The target is a dinitrogenase iron-molybdenum cofactor biosynthesis domain-containing protein from Bacteroidota.

Target sequence: MMKKIAIPTDNNVSISDNFGKARWFKIISVEENHLETLDYIENKTHAYDPESRQSYEAIMSALKDCEVIITRNMGKGIQEELQSVNKKVIFTKEIQMDAAVDSFIRGSQTKK

Starting binder: MIEEKKEKIIRLIRFLEANIESLKEDIKKMKRKGLEGSKKFKLYKRALRINKRKLKIAIKYLKILIELEKQQ

Structure prediction before any mutation:
Amino acid sequence: MMKKIAIPTDNNVSISDNFGKARWFKIISVEENHLETLDYIENKTHAYDPESRQSYEAIMSALKDCEVIITRNMGKGIQEELQSVNKKVIFTKEIQMDAAVDSFIRGSQTKK
Amino acid sequence: MIEEKKEKIIRLIRFLEANIESLKEDIKKMKRKGLEGSKKFKLYKRALRINKRKLKIAIKYLKILIELEKQQ
């Protein structure tokens, strides 16, 4: 079963300090332990009021097909919006995207 | 399909170019603020180098795909 994961990033190496102000969302898929980068989505909402409905709608549209978000931080408003449509938000202490993804994959396997 | 792979790699190249330009600007801002010794500055300098290498590889892959397309 393929899972699409969104990760906020400013530099394509580390996870952004702030989800709402990230320049890009990296979209990856995990299927049968196969990891693939699907896309990078520019987050154009950084020019909007981060608490505005317009910002929330843009983020929701950009992440429409993603089931999981892995982030270091996230504002309560957008977190509630994402969770209201059954998206899973995972908070990580990892700075490096690769480490956070590896931890997610290992965590999913150990819950069996 | 070669065409689907070509479209995907072109999108990656466009992203890498945009990200490299953004990184250069962020590094300039950190230099102006005197943050050259910070962990964030060092991370961004490394990220710039990594993304430039990825861009070179992506361009090489695109050239290979174009050559393979000629053989179809």

All structures and binding effects described here are computational predictions, not experimental measurements.

## Phe15Ser

Phe15, on the binder's first helix, packs against the target's Asn12, Trp24 and Tyr40. Replacing it with serine is predicted to destabilize the complex severely, and the starting design remains the current lead. The variant has no reliable binding pose, probably because a small hydroxyl side chain cannot cover the aromatic surface that the ring occupied.

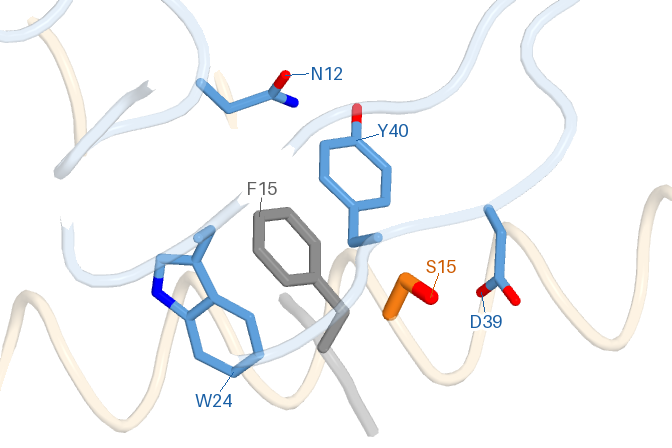
Phe15Ser near Asn12, Trp24, Asp39 and Tyr40, with the old side chain gray, the new one orange and target residues blue. In every panel, a dashed line is a polar contact in that particular model; some don't hold up in repeat predictions, and the text doesn't count them.

## Leu16Tyr

The neighboring binder residue, Leu16, only grazes the target's Asn12. Tyrosine here is predicted to strengthen binding, and the variant becomes the current lead. The new ring packs on target Tyr40, plausibly extending the aromatic cluster around Phe15. Further contacts may contribute: binder Lys8 reaches the target's Thr37 backbone and Leu38, and binder Arg11 forms a salt bridge with Asp39.

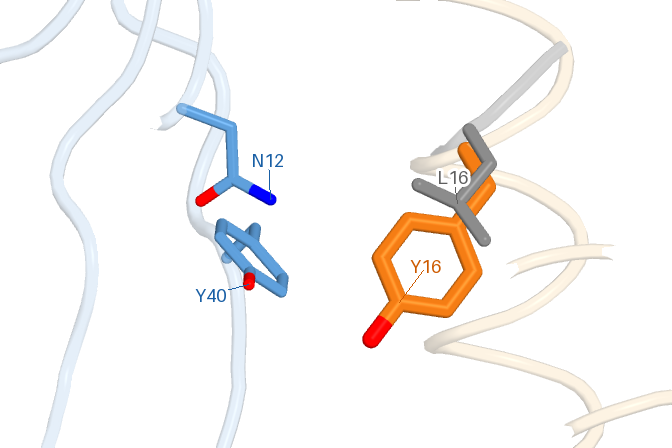
Leu16Tyr beside target Asn12 and Tyr40.

## Tyr44Leu

On the binder's second helix, Tyr44 makes marginal contact with target Asp10 and Asn11. Mutation to leucine is predicted to weaken binding greatly and is not kept. No dependable pose emerges, a result that such light contacts do not explain.

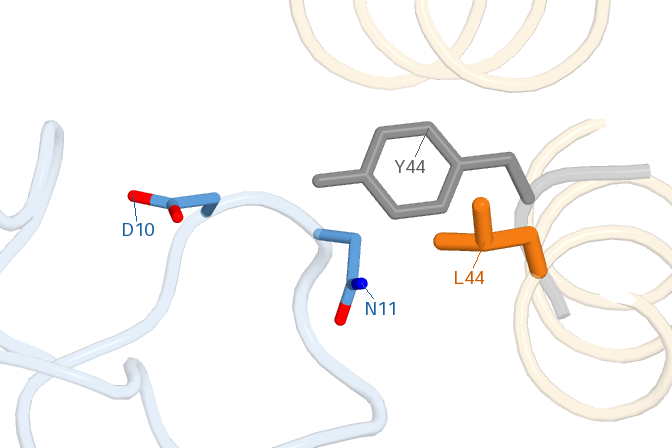
Tyr44Leu beside target Asp10 and Asn11.

## Phe15Ser with Tyr16 present

In the current lead, binder Phe15 still rests on the target's Asn12, Trp24 and Tyr40. Serine in this background is predicted to weaken binding, so phenylalanine stays. This time a pose is defined: Ser15 touches Trp24 and Tyr40 and hydrogen-bonds to the Tyr40 backbone, but loses Asn12. Binder Lys54 also comes close to the like-charged target Lys26. Tyr16 may cushion the loss of the ring without fully replacing it.

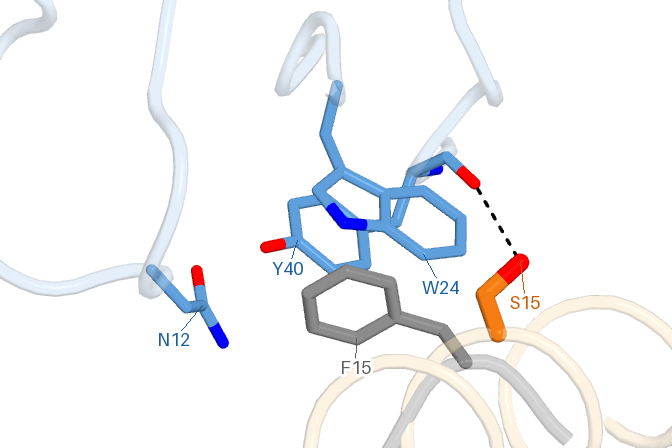
Phe15Ser in the Tyr16 background, with target Asn12, Trp24 and Tyr40.

## Ser22Glu

Ser22, on the binder's first helix, hydrogen-bonds to target Arg23. A glutamate is predicted to stabilize the complex, and this variant, carrying both Tyr16 and Glu22, becomes the current lead. Glu22 packs along Arg23 and Trp24 and hydrogen-bonds to the tryptophan, while binder Ala18 takes over from Asn19 in packing on that ring. The longer side chain appears to supply both contact surface and a well-placed acceptor.

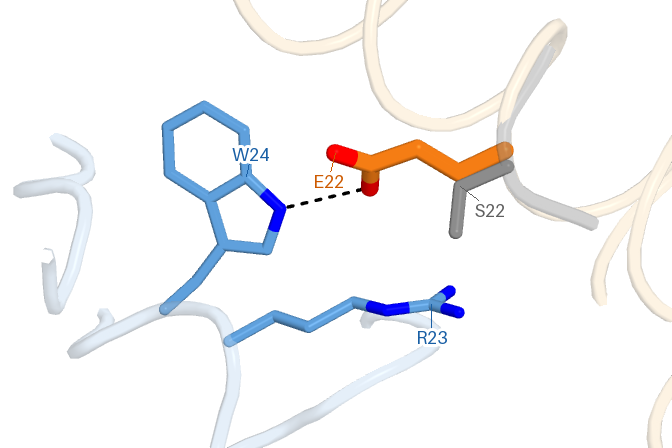
Ser22Glu beside target Arg23 and Trp24.

## Ile50Val

Ile50, on the binder's second helix, packs on target Val13. Shortening it to valine leaves predicted binding essentially unchanged, and the current lead is retained. Val50 makes the same hydrophobic contact, suggesting that isoleucine's extra carbon is dispensable.

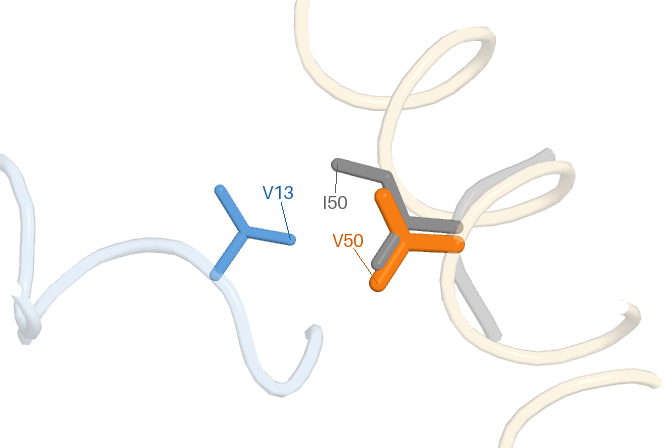
Ile50Val against target Val13.

## Arg46Pro

Binder Arg46 lies at the fringe of the interface, brushing target Val13 and Gln96. With proline in its place, the complex is predicted to be strongly destabilized, and the mutation is dropped. Pro46 has no persistent target contact and the binder shifts. Despite some new contacts, binder Lys8, Asn19 and Glu22 lose their bonds to target Glu36, Asp10 and Trp24, respectively. Proline lacks the amide hydrogen that a helix needs, so distortion of the second helix is a likely cause.

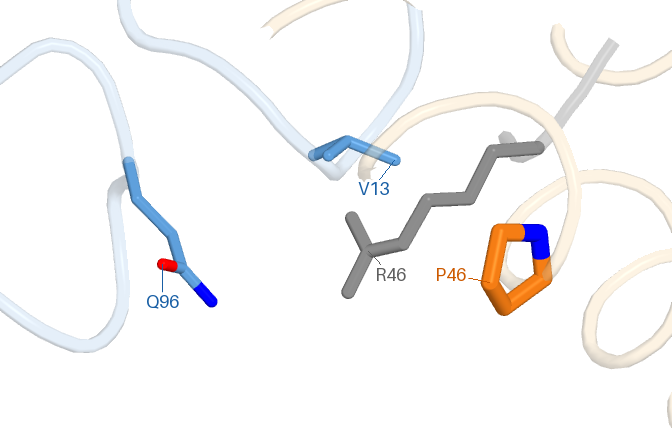
Arg46Pro near target Val13 and Gln96.

## Lys54Glu

Farther along the same helix, binder Lys54 scarcely reaches target Asn12. Reversing its charge with glutamate has no appreciable predicted effect on binding, so the current lead stands. Glu54 makes no lasting contact with the target, consistent with a peripheral position.

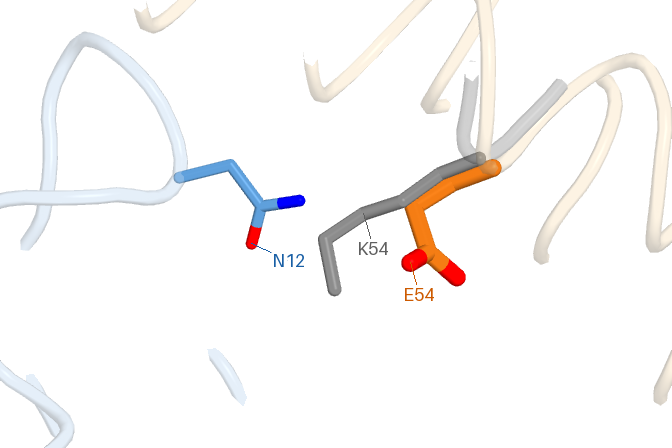
Lys54Glu near target Asn12.

## Glu22Phe

Binder Glu22 packs on target Arg23 and Trp24 and hydrogen-bonds to the latter. Phenylalanine is predicted to destabilize the complex and is not adopted. It packs on both residues but cannot make the hydrogen bond. Binder Asn19 also rearranges, trading the target's Asp10 backbone for the Asn11 backbone and Trp24. This site seems to favor a polar group, ideally one that complements the nearby arginine's charge, over aromatic bulk.

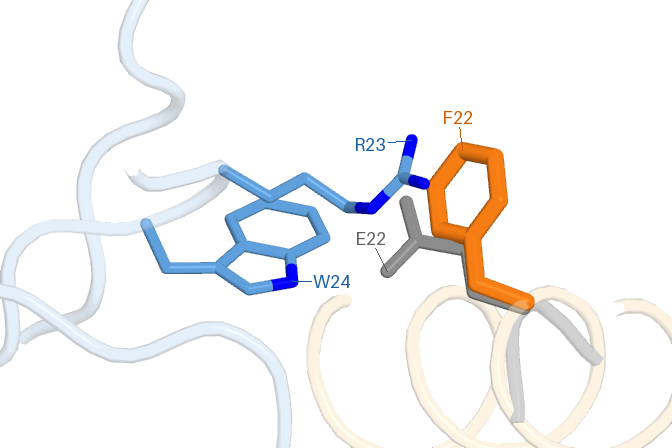
Glu22Phe beside target Arg23 and Trp24.

## Arg11Leu

Arg11, on the binder's first helix, forms a salt bridge with target Asp39. A large predicted weakening of binding follows its mutation to leucine, so arginine is retained. The variant cannot be placed on the target with confidence. Leucine offers the carboxylate neither charge nor hydrogen bonds, which suggests that this pairing helps anchor the helix.

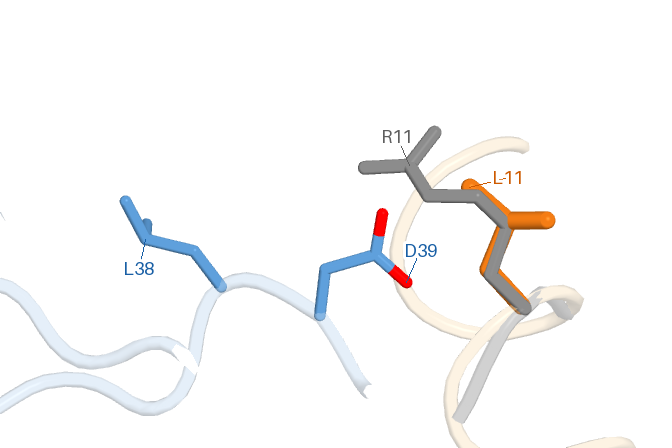
Arg11Leu overlaid on the current lead's pose, with target Leu38 and Asp39.

## Leu12Tyr

Binder Leu12 packs against Asp39 and Tyr40 on a target strand. Enlarging it to tyrosine is predicted to weaken binding sharply, and the current lead is unchanged. Tyr12 keeps both contacts and adds a hydrogen bond to the target's Leu38 backbone. However, the binder loses the Lys8 salt bridge to Glu36, the Asn19 bond to Asp10 and the Glu22 packing on Arg23. Accommodating the ring probably costs more along the helix than the new contacts return.

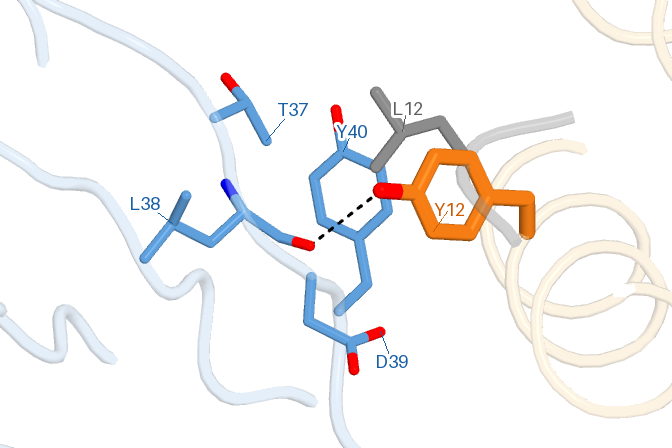
Leu12Tyr beside target Thr37, Leu38, Asp39 and Tyr40.

## Leu43Met

Leu43, on the binder's second helix, lightly touches target Asn11, Val13 and Ser14. Methionine is predicted neither to stabilize nor to destabilize the complex noticeably, and is not carried forward. It packs on Ser14, but this added contact at the rim apparently contributes little.

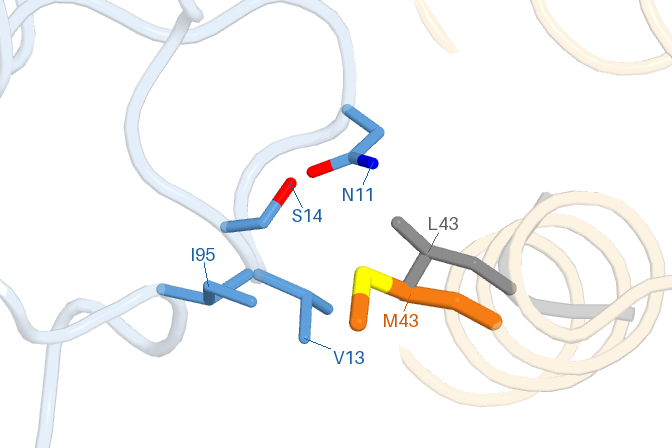
Leu43Met near target Asn11, Val13, Ser14 and Ile95.

## Phe15Asp

Aspartate now replaces binder Phe15, the ring seated against target Asn12, Trp24 and Tyr40. The complex is predicted to be severely destabilized, and the variant is set aside. No credible pose remains. Like serine, aspartate removes the aromatic packing, and it probably adds the cost of burying a charge.

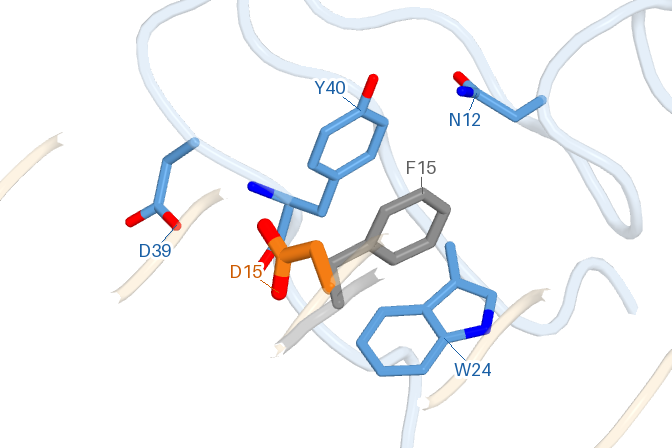
Phe15Asp overlaid on the current lead's pose, with target Asn12, Trp24, Asp39 and Tyr40.

## Ala18Ser

The methyl group of binder Ala18 rests on target Trp24. Serine, just one oxygen larger, is predicted to weaken binding substantially, so alanine stays. Ser18 hydrogen-bonds to target Arg23 and Trp24, and binder Glu22 gains a salt bridge to Arg23. Yet the pose shifts, separating binder Lys8 from Glu36, Tyr16 from Tyr40 and Asn19 from Asp10. Satisfying the hydroxyl seems to draw the helix out of register.

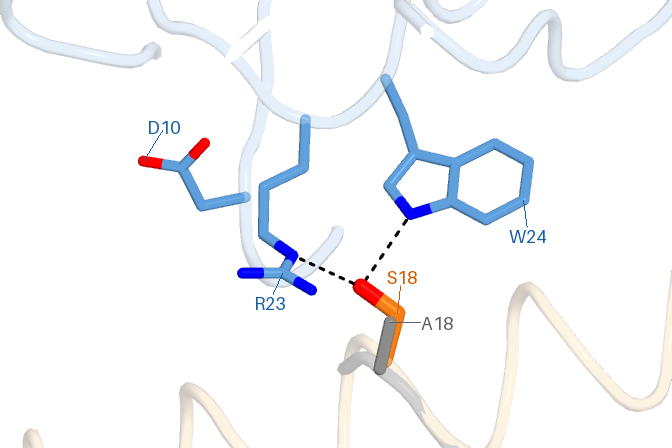
Ala18Ser with the earlier binder overlaid on the variant's pose, showing target Asp10, Arg23 and Trp24.

## Ile50Asn

Binder Ile50, the hydrophobic partner of target Val13, is changed to asparagine. This mutation is predicted to destabilize the complex greatly and is not kept. The variant has no well-defined pose. Since valine is tolerated here, the likely problem is a polar amide facing a nonpolar side chain.

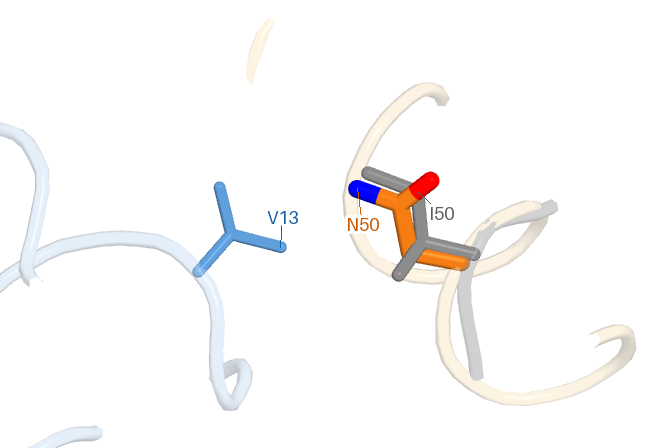
Ile50Asn overlaid on the current lead's pose, with target Val13.

## Asn51Asp

Binder Asn51 hydrogen-bonds to the target's Asn11 backbone and to Asn12. With aspartate, binding is predicted to weaken drastically, and the current lead stays in place. No trustworthy pose is found. Aspartate has nearly the same shape, but its charged carboxylate cannot donate hydrogen bonds, which probably leaves this target loop without a suitable partner.

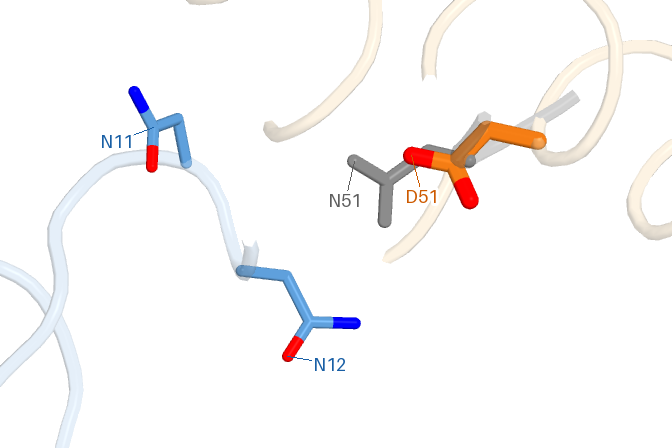
Asn51Asp beside target Asn11 and Asn12.

## What the target favors

The best design overall carries Leu16Tyr and Ser22Glu. It has a confidently modelled interface and is predicted to bind more strongly than the starting binder.

Final binder: MIEEKKEKIIRLIRFYEANIEELKEDIKKMKRKGLEGSKKFKLYKRALRINKRKLKIAIKYLKILIELEKQQ

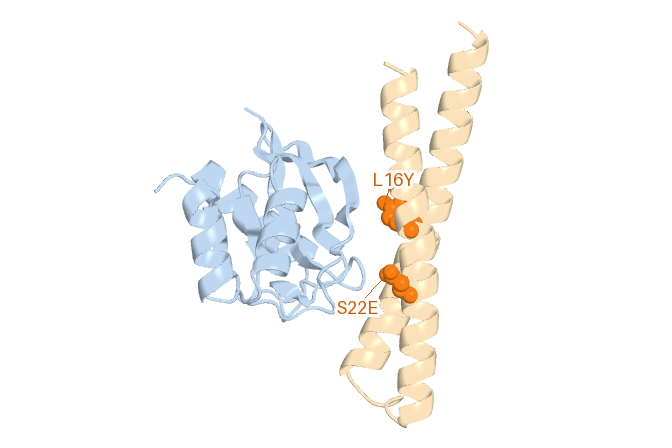
The final complex, with the target pale blue, the binder pale orange and the mutated side chains as orange spheres.

The predictions favor a first helix that covers the target's Trp24 and Tyr40 with aromatic rings at binder positions 15 and 16, flanked by leucine at 12 and a small, nonpolar alanine at 18. Around this core they favor Arg11 opposite target Asp39 and Glu22 beside target Arg23 and Trp24. Binder Lys8 and Asp26 add salt bridges to target Glu36 and Arg23, and Asn19 bonds to the Asp10 backbone, although these three positions were not varied.

On the second helix, the predictions favor isoleucine or valine at 50 against target Val13, a neutral amide at 51 for the Asn11–Asn12 loop, and keeping Tyr44. Positions 43 and 54 tolerate the substitutions tried. They disfavor small polar residues at 15, 18 and 50, aromatic bulk at 12 and 22, loss of the charge at 11, a carboxylate at 51 and proline within the helix. A new hydrogen bond offers no predicted benefit when it comes at the expense of established contacts.